Side-chain requirements of a nanobody directed at a Planctomycetota carbonic anhydrase

A largely helical protein surface that mixes leucine and isoleucine with charged side chains poses a chemical problem: a binder must cover the hydrocarbon without taking water from polar groups and leaving them unpartnered. A nanobody was modelled against such a site on a carbonic anhydrase from Planctomycetota. All structures described here, like every gain, loss and neutral effect, were computational estimates rather than measurements.

Target sequence: MSFCTAINCMDGRIQLLVIPFLQTRFKAEFVDCITEPGPVRVFDQTTDPAMLKSILTRIDISVNHHGSSQIAVCAHPDCSGNPVEDEVQKAQLKKATAFLKETYPAVTVAGFWIESNQQPQEYC

Starting nanobody sequence: QVQLVESVGGLVQPGDSLRLSCAASGPDVILMDEAWFRQVPGKEREFVSHITIADFTNYADSVEGRFTISRDSAKRTVYLQMNTLAPEDTAAYYCAASRKAPIDERLTSQYDSWGQGTLVTVSS

Modelled complex:
Amino acid sequence: MSFCTAINCMDGRIQLLVIPFLQTRFKAEFVDCITEPGPVRVFDQTTDPAMLKSILTRIDISVNHHGSSQIAVCAHPDCSGNPVEDEVQKAQLKKATAFLKETYPAVTVAGFWIESNQQPQEYC
Amino acid sequence: QVQLVESVGGLVQPGDSLRLSCAASGPDVILMDEAWFRQVPGKEREFVSHITIADFTNYADSVEGRFTISRDSAKRTVYLQMNTLAPEDTAAYYCAASRKAPIDERLTSQYDSWGQGTLVTVSS
Repeated sequence: MSFCTAINCMDGRIQLLVIPFLQTRFKAEFVDCITEPGPVRVFDQTTDPAMLKSILTRIDISVNHHGSSQIAVCAHPDCSGNPVEDEVQKAQLKKATAFLKETYPAVTVAGFWIESNQQPQEYC
Repeated sequence: QVQLVESVGGLVQPGDSLRLSCAASGPDVILMDEAWFRQVPGKEREFVSHITIADFTNYADSVEGRFTISRDSAKRTVYLQMNTLAPEDTAAYYCAASRKAPIDERLTSQYDSWGQGTLVTVSS
């Protein structure tokens, strides 16, 4: 069995866009879904450390127990849990992706931007 | 800066048990991989045990089954329970931490914070 890790908004509108896309992009049979309302904001330095710990714990399970070697970080416009301008959210996406690349140097990490009703676009 | 402080070690008899603690202070201490190493004078520091953010553990062959690493996140403390101690366990014990998931947790170069060390002596 092969797994990848997806850190994504809980927004139901994008789940079926992200999951099949990542299965193909990462050639993974399963996608471990780690969701929060607007999770890229959590990697900003002003966020709640307990929430960041919770996300990192679930990533650790996906990487170290399931053997995921690829992590996707996802963001999308019109996010109620992160009501910032698109350019601000895109900057957060870059920062979250970079943080995870540094934290898991042996794992491939990519950031994806998902416009409404469109396939995810690799942004970073 | 992250600071790591080991508990006071001790002099024990063969077959005894001893529990070491490593108290961590500073920023982001709950987001770190932690480990125990030991050093006999004149030798390199050798790997003893490692614990991930999600509490997955591993051990050097020489201590597996006798030593247990654990974490109390609320106290920001990592423990090393050492059972069935033998004279060959005599060493200075060091706790170590890394903000990055180690590529090879057995290498001292993977850790960026270290305690001062504490001496454990098992009488012969």

Residues were numbered sequentially along each chain, not by an antibody scheme. Each trial altered the current lead, initially the starting nanobody.

1. K100L/I103L replaced two CDR3 residues: Lys100, which grazed target Glu102 and Thr103, and Ile103, which grazed target Ala106. Predicted affinity fell sharply. No reliable binding arrangement emerged, and such faint original contacts did not explain the loss.

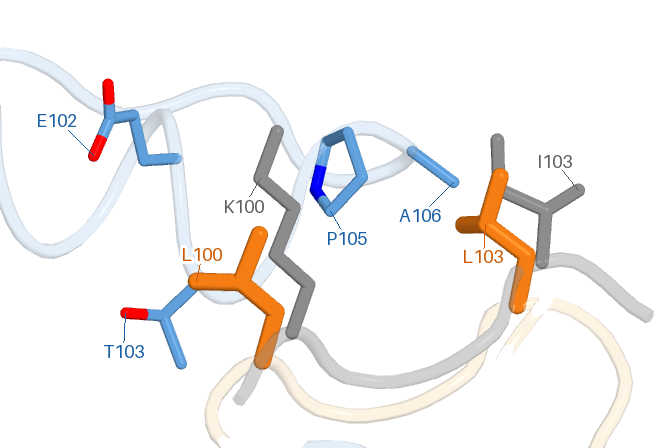
K100L/I103L near target Glu102, Thr103 and Ala106, with old side chains gray, new ones orange and target residues blue. Each close-up shows one of several predicted models, with close polar atoms joined by dashes; the discussion ignores those that don't recur across predictions.

2. L31P altered a CDR1 leucine that lay against target Leu52, Lys53 and Leu56. This variant was predicted to bind far better and became the current lead. Pro31 made no persistent contact, but binder Ile30 gained contacts with target Leu52 and Leu56, and binder Met32 with Leu56. Proline restricts the backbone and may have shaped the loop so that its neighbours met the hydrophobic patch.

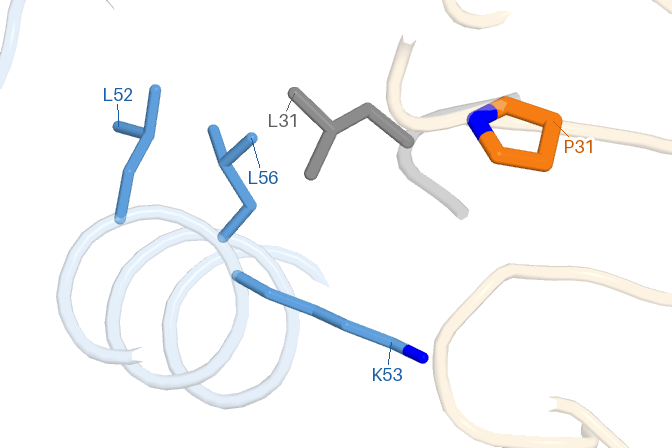
L31P beside target Leu52, Lys53 and Leu56.

3. F56Q/R99M replaced CDR2 Phe56, which covered target Asp60, Ile61, Asn64 and His65, and CDR3 Arg99, which brushed target Thr103. After these substitutions, computed affinity was lower. Gln56 touched only His65, forming a hydrogen bond, while Met99 remained peripheral and binder Ala54 lost its backbone hydrogen bond to Asp60. Loss of the broad aromatic surface was a plausible cause, although this trial did not isolate it.

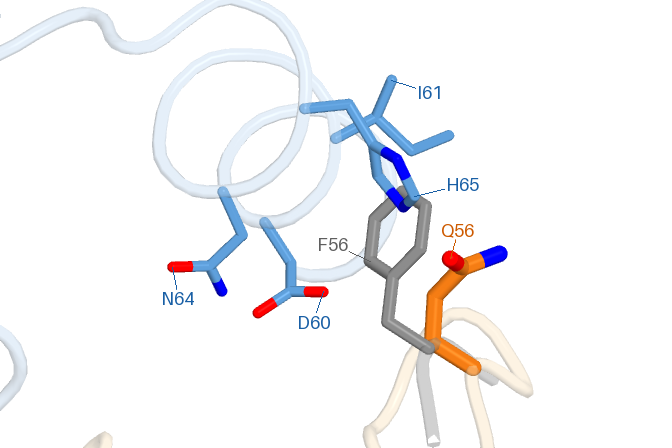
F56Q beside target Asp60, Ile61, Asn64 and His65.

4. I53Y enlarged a CDR2 isoleucine resting on target Leu56 and Asp60. The variant's modelled affinity appeared far lower than that of the current lead. Tyr53 additionally reached target Lys53 and Thr57, but binder Ile30, Met32 and Lys100 lost their respective contacts with target Lys53, Leu56 and Thr103. The bulky ring probably displaced the neighbouring loops.

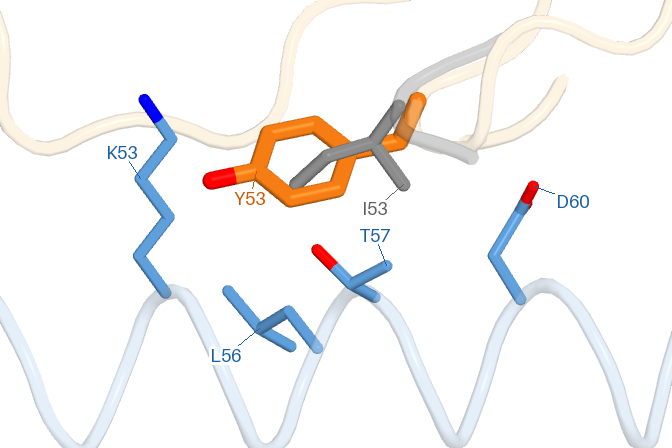
I53Y with target Lys53, Leu56, Thr57 and Asp60.

5. M32A shortened the CDR1 methionine that touched target Leu56, Thr103 and Tyr104. Predicted affinity went down. Ala32 kept no stable contact, presumably because a methyl group could not span the gap.

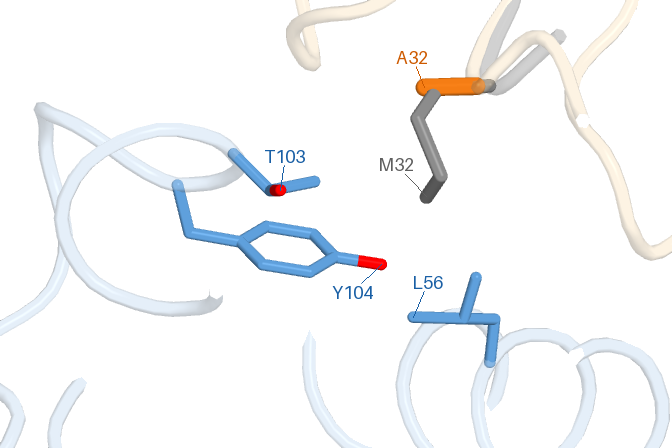
M32A near target Leu56, Thr103 and Tyr104.

6. M32F placed an aromatic ring at the same position, where methionine met target Leu56, Thr103 and Tyr104. The variant was expected to bind worse. Phe32 only skimmed Thr103, suggesting that hydrophobicity was insufficient and that a rigid ring fitted less well than an aliphatic chain.

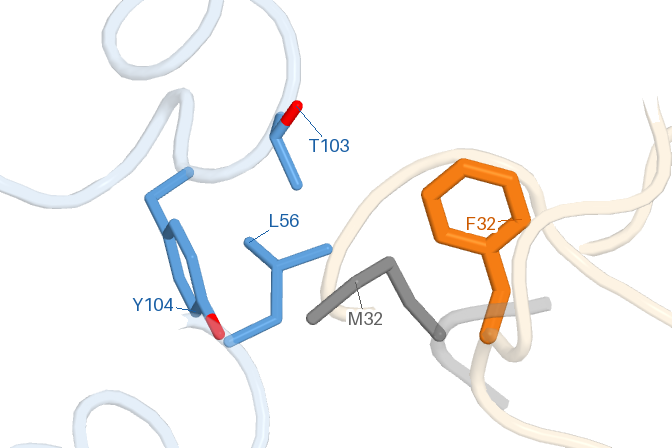
M32F near target Leu56, Thr103 and Tyr104.

7. F56Q, now alone, removed the ring covering target Asp60, Ile61, Asn64 and His65. After this substitution, predicted affinity was much lower. The nanobody could not be placed with confidence, which supported an anchoring role for its Phe56. The contacts did not reveal why the loss had been milder alongside R99M.

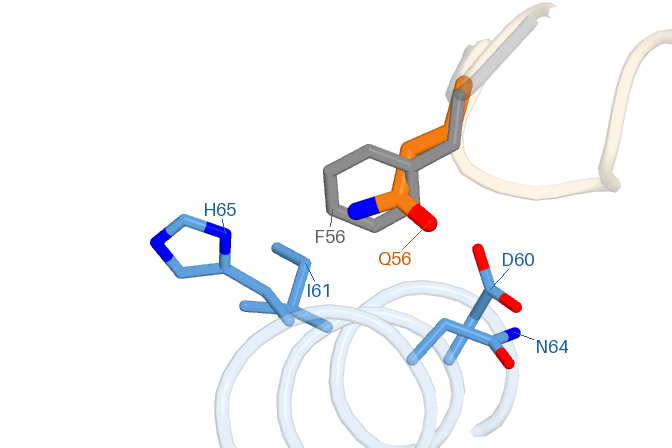
F56Q laid onto the earlier design's pose, with target Asp60, Ile61, Asn64 and His65.

8. A54G/K100R changed CDR2 Ala54, which touched target Asp60 and hydrogen-bonded to it through the backbone, and CDR3 Lys100, by now resting against target Glu102 and Thr103. Computed affinity seemed about equal to that of the current lead, which was retained. Gly54 kept the hydrogen bond, which needs no side chain, and Arg100 preserved both the positive charge and the contacts, probably explaining the tolerance.

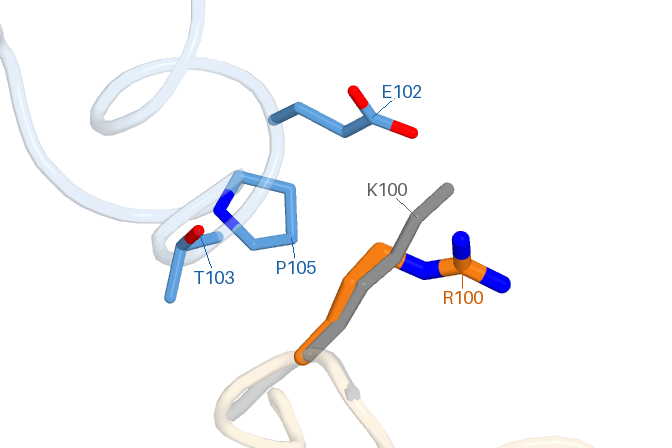
K100R beside target Glu102, Thr103 and Pro105.

9. I53R introduced a positive charge where isoleucine met target Leu56 and Asp60. Predicted affinity dropped steeply, and no dependable complex was obtained. Although arginine can pair with aspartate, its length and charge were probably ill suited to a confined, partly hydrophobic space.

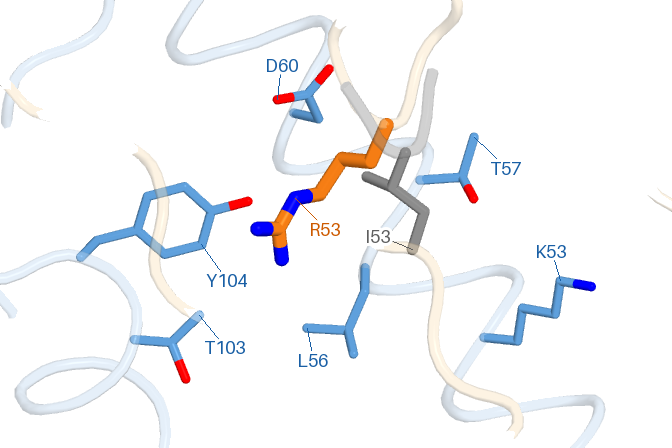
I53R among target Leu56, Thr57, Asp60 and Tyr104.

10. T52L/K100H replaced CDR2 Thr52, which hydrogen-bonded to target Asp60, and binder Lys100, which adjoined target Glu102 and Thr103. In the model, this variant bound far worse and found no convincing orientation. Leucine lacks a hydroxyl for the aspartate, and histidine is mostly uncharged at neutral pH, so either substitution could have contributed.

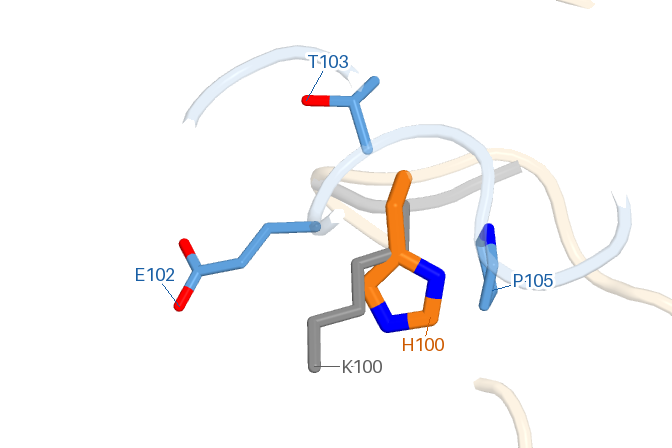
K100H laid onto the earlier design's pose, with target Glu102, Thr103 and Pro105.

11. I30S put a small polar residue in place of the CDR1 isoleucine lying across target Leu52, Lys53 and Leu56. Afterwards, expected affinity was far lower, and the binding geometry became uncertain. Serine presumably could not cover the two leucines and the hydrocarbon stem of the lysine.

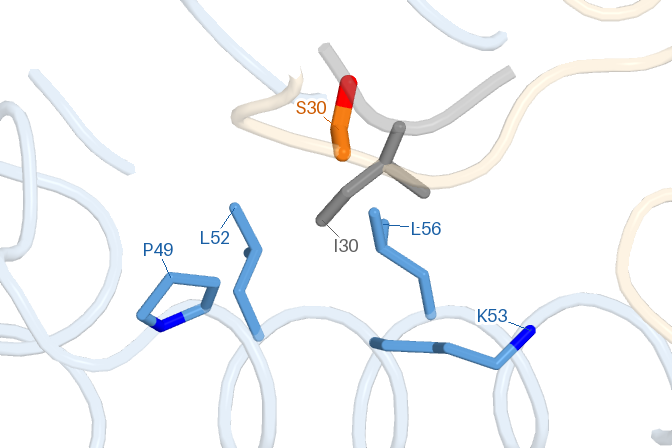
I30S near target Pro49, Leu52, Lys53 and Leu56.

12. M32I/R99T exchanged binder Met32, which contacted target Leu56, Thr103 and Tyr104, and binder Arg99, which scarcely reached Thr103. Predicted affinity appeared far higher than that of the current lead, and both substitutions were carried forward with L31P. Ile32 sat against Leu56 and Thr103, while Thr99 stayed marginal. The less flexible isoleucine may have fitted more snugly, or removing arginine may have benefited CDR3, but the contacts did not settle the cause.

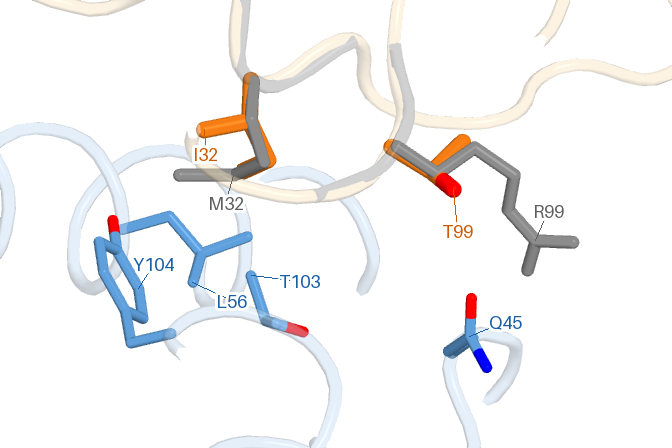
M32I/R99T with target Leu56, Thr103 and Tyr104.

13. I53Y was repeated in the new lead, whose Ile53 touched target Leu56, Thr57 and Asp60. Predicted affinity decreased greatly. Tyr53 added contact with target Lys53 and a backbone hydrogen bond to Asp60. However, binder Ile30 parted from Lys53, binder Ile32 parted from Leu56, and the nanobody's framework Ser73 lost its hydrogen bond to Lys53. Local gains again seemed to come at the expense of CDR1 packing.

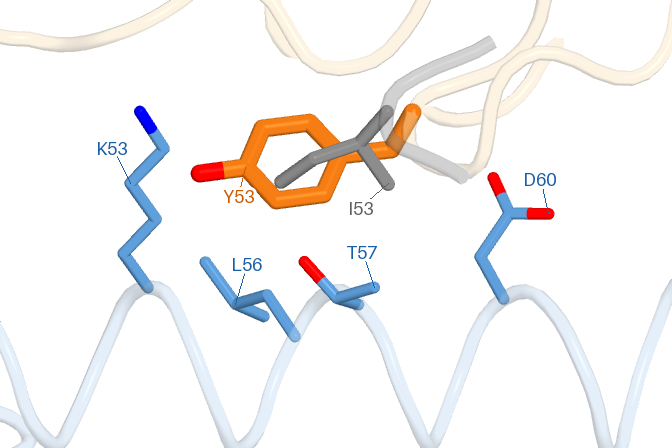
I53Y beside target Lys53, Leu56, Thr57 and Asp60.

14. I53T/T99I changed the same isoleucine, set against target Leu56, Thr57 and Asp60, together with binder Thr99 at the fringe of target Thr103. The variant was computed to bind less well. Thr53 kept those contacts and added a backbone hydrogen bond to Asp60, while Ile99 remained peripheral. A hydroxyl may have suited Leu56 less well than hydrocarbon did, although an effect of T99I could not be excluded.

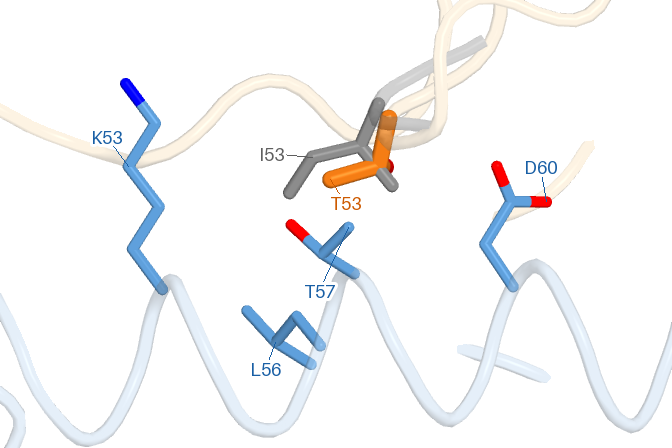
I53T beside target Lys53, Leu56, Thr57 and Asp60.

15. I30D/A54R introduced charges at binder Ile30, which covered target Leu52, Lys53 and Leu56, and binder Ala54, which touched target Asp60 and Ile61 and hydrogen-bonded to the former. After these substitutions, modelled affinity was much lower, with no trustworthy placement of the nanobody. A carboxylate beside the leucines, crowding by arginine, or both could have been responsible.

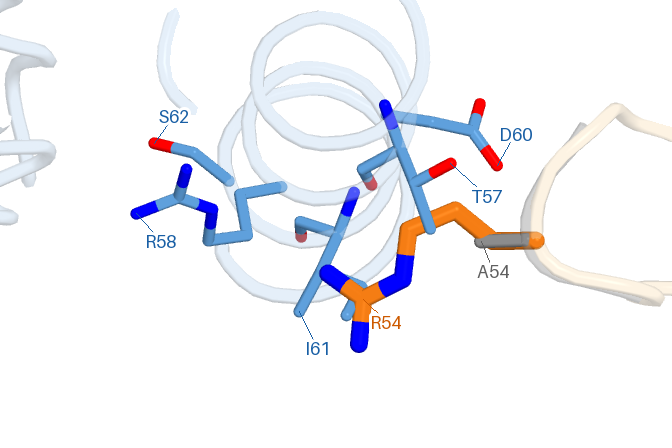
A54R laid onto the earlier design's pose, with target Thr57, Asp60 and Ile61.

The best design overall carried L31P/M32I/R99T. Its interface was modelled with confidence, and it was predicted to bind far better than the starting nanobody.

Final sequence: QVQLVESVGGLVQPGDSLRLSCAASGPDVIPIDEAWFRQVPGKEREFVSHITIADFTNYADSVEGRFTISRDSAKRTVYLQMNTLAPEDTAAYYCAASTKAPIDERLTSQYDSWGQGTLVTVSS

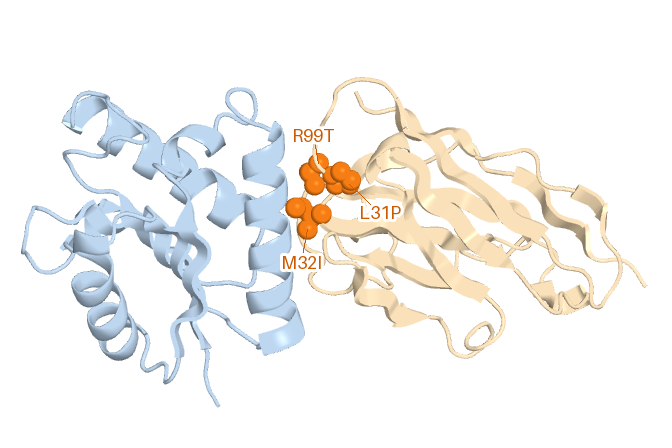
The final complex, with the target pale blue, the binder pale orange and side chains differing from the start as orange spheres.

Taken together, the predictions favored aliphatic cover for target Leu52, Lys53 and Leu56, supplied by binder Ile30, Ile32 and Ile53, with Pro31 probably shaping CDR1. Around target Asp60, they favored hydrogen bonds from binder Thr52 and the Ala54 backbone, with the binder's aromatic Phe56 extending over target Ile61 and His65. Further hydrogen bonds joined binder Ser73 to target Lys53 and the backbone of binder Ala101 to that of target Thr103. A positive residue at binder position 100 appeared compatible with target Glu102, although it was never varied alone. The predictions disfavored small polar replacement of the binder's Ile30, alanine or phenylalanine at its position 32, bulky or charged residues at position 53, and loss of the ring at position 56, as well as new contacts gained by disturbing the packing of a neighbouring loop.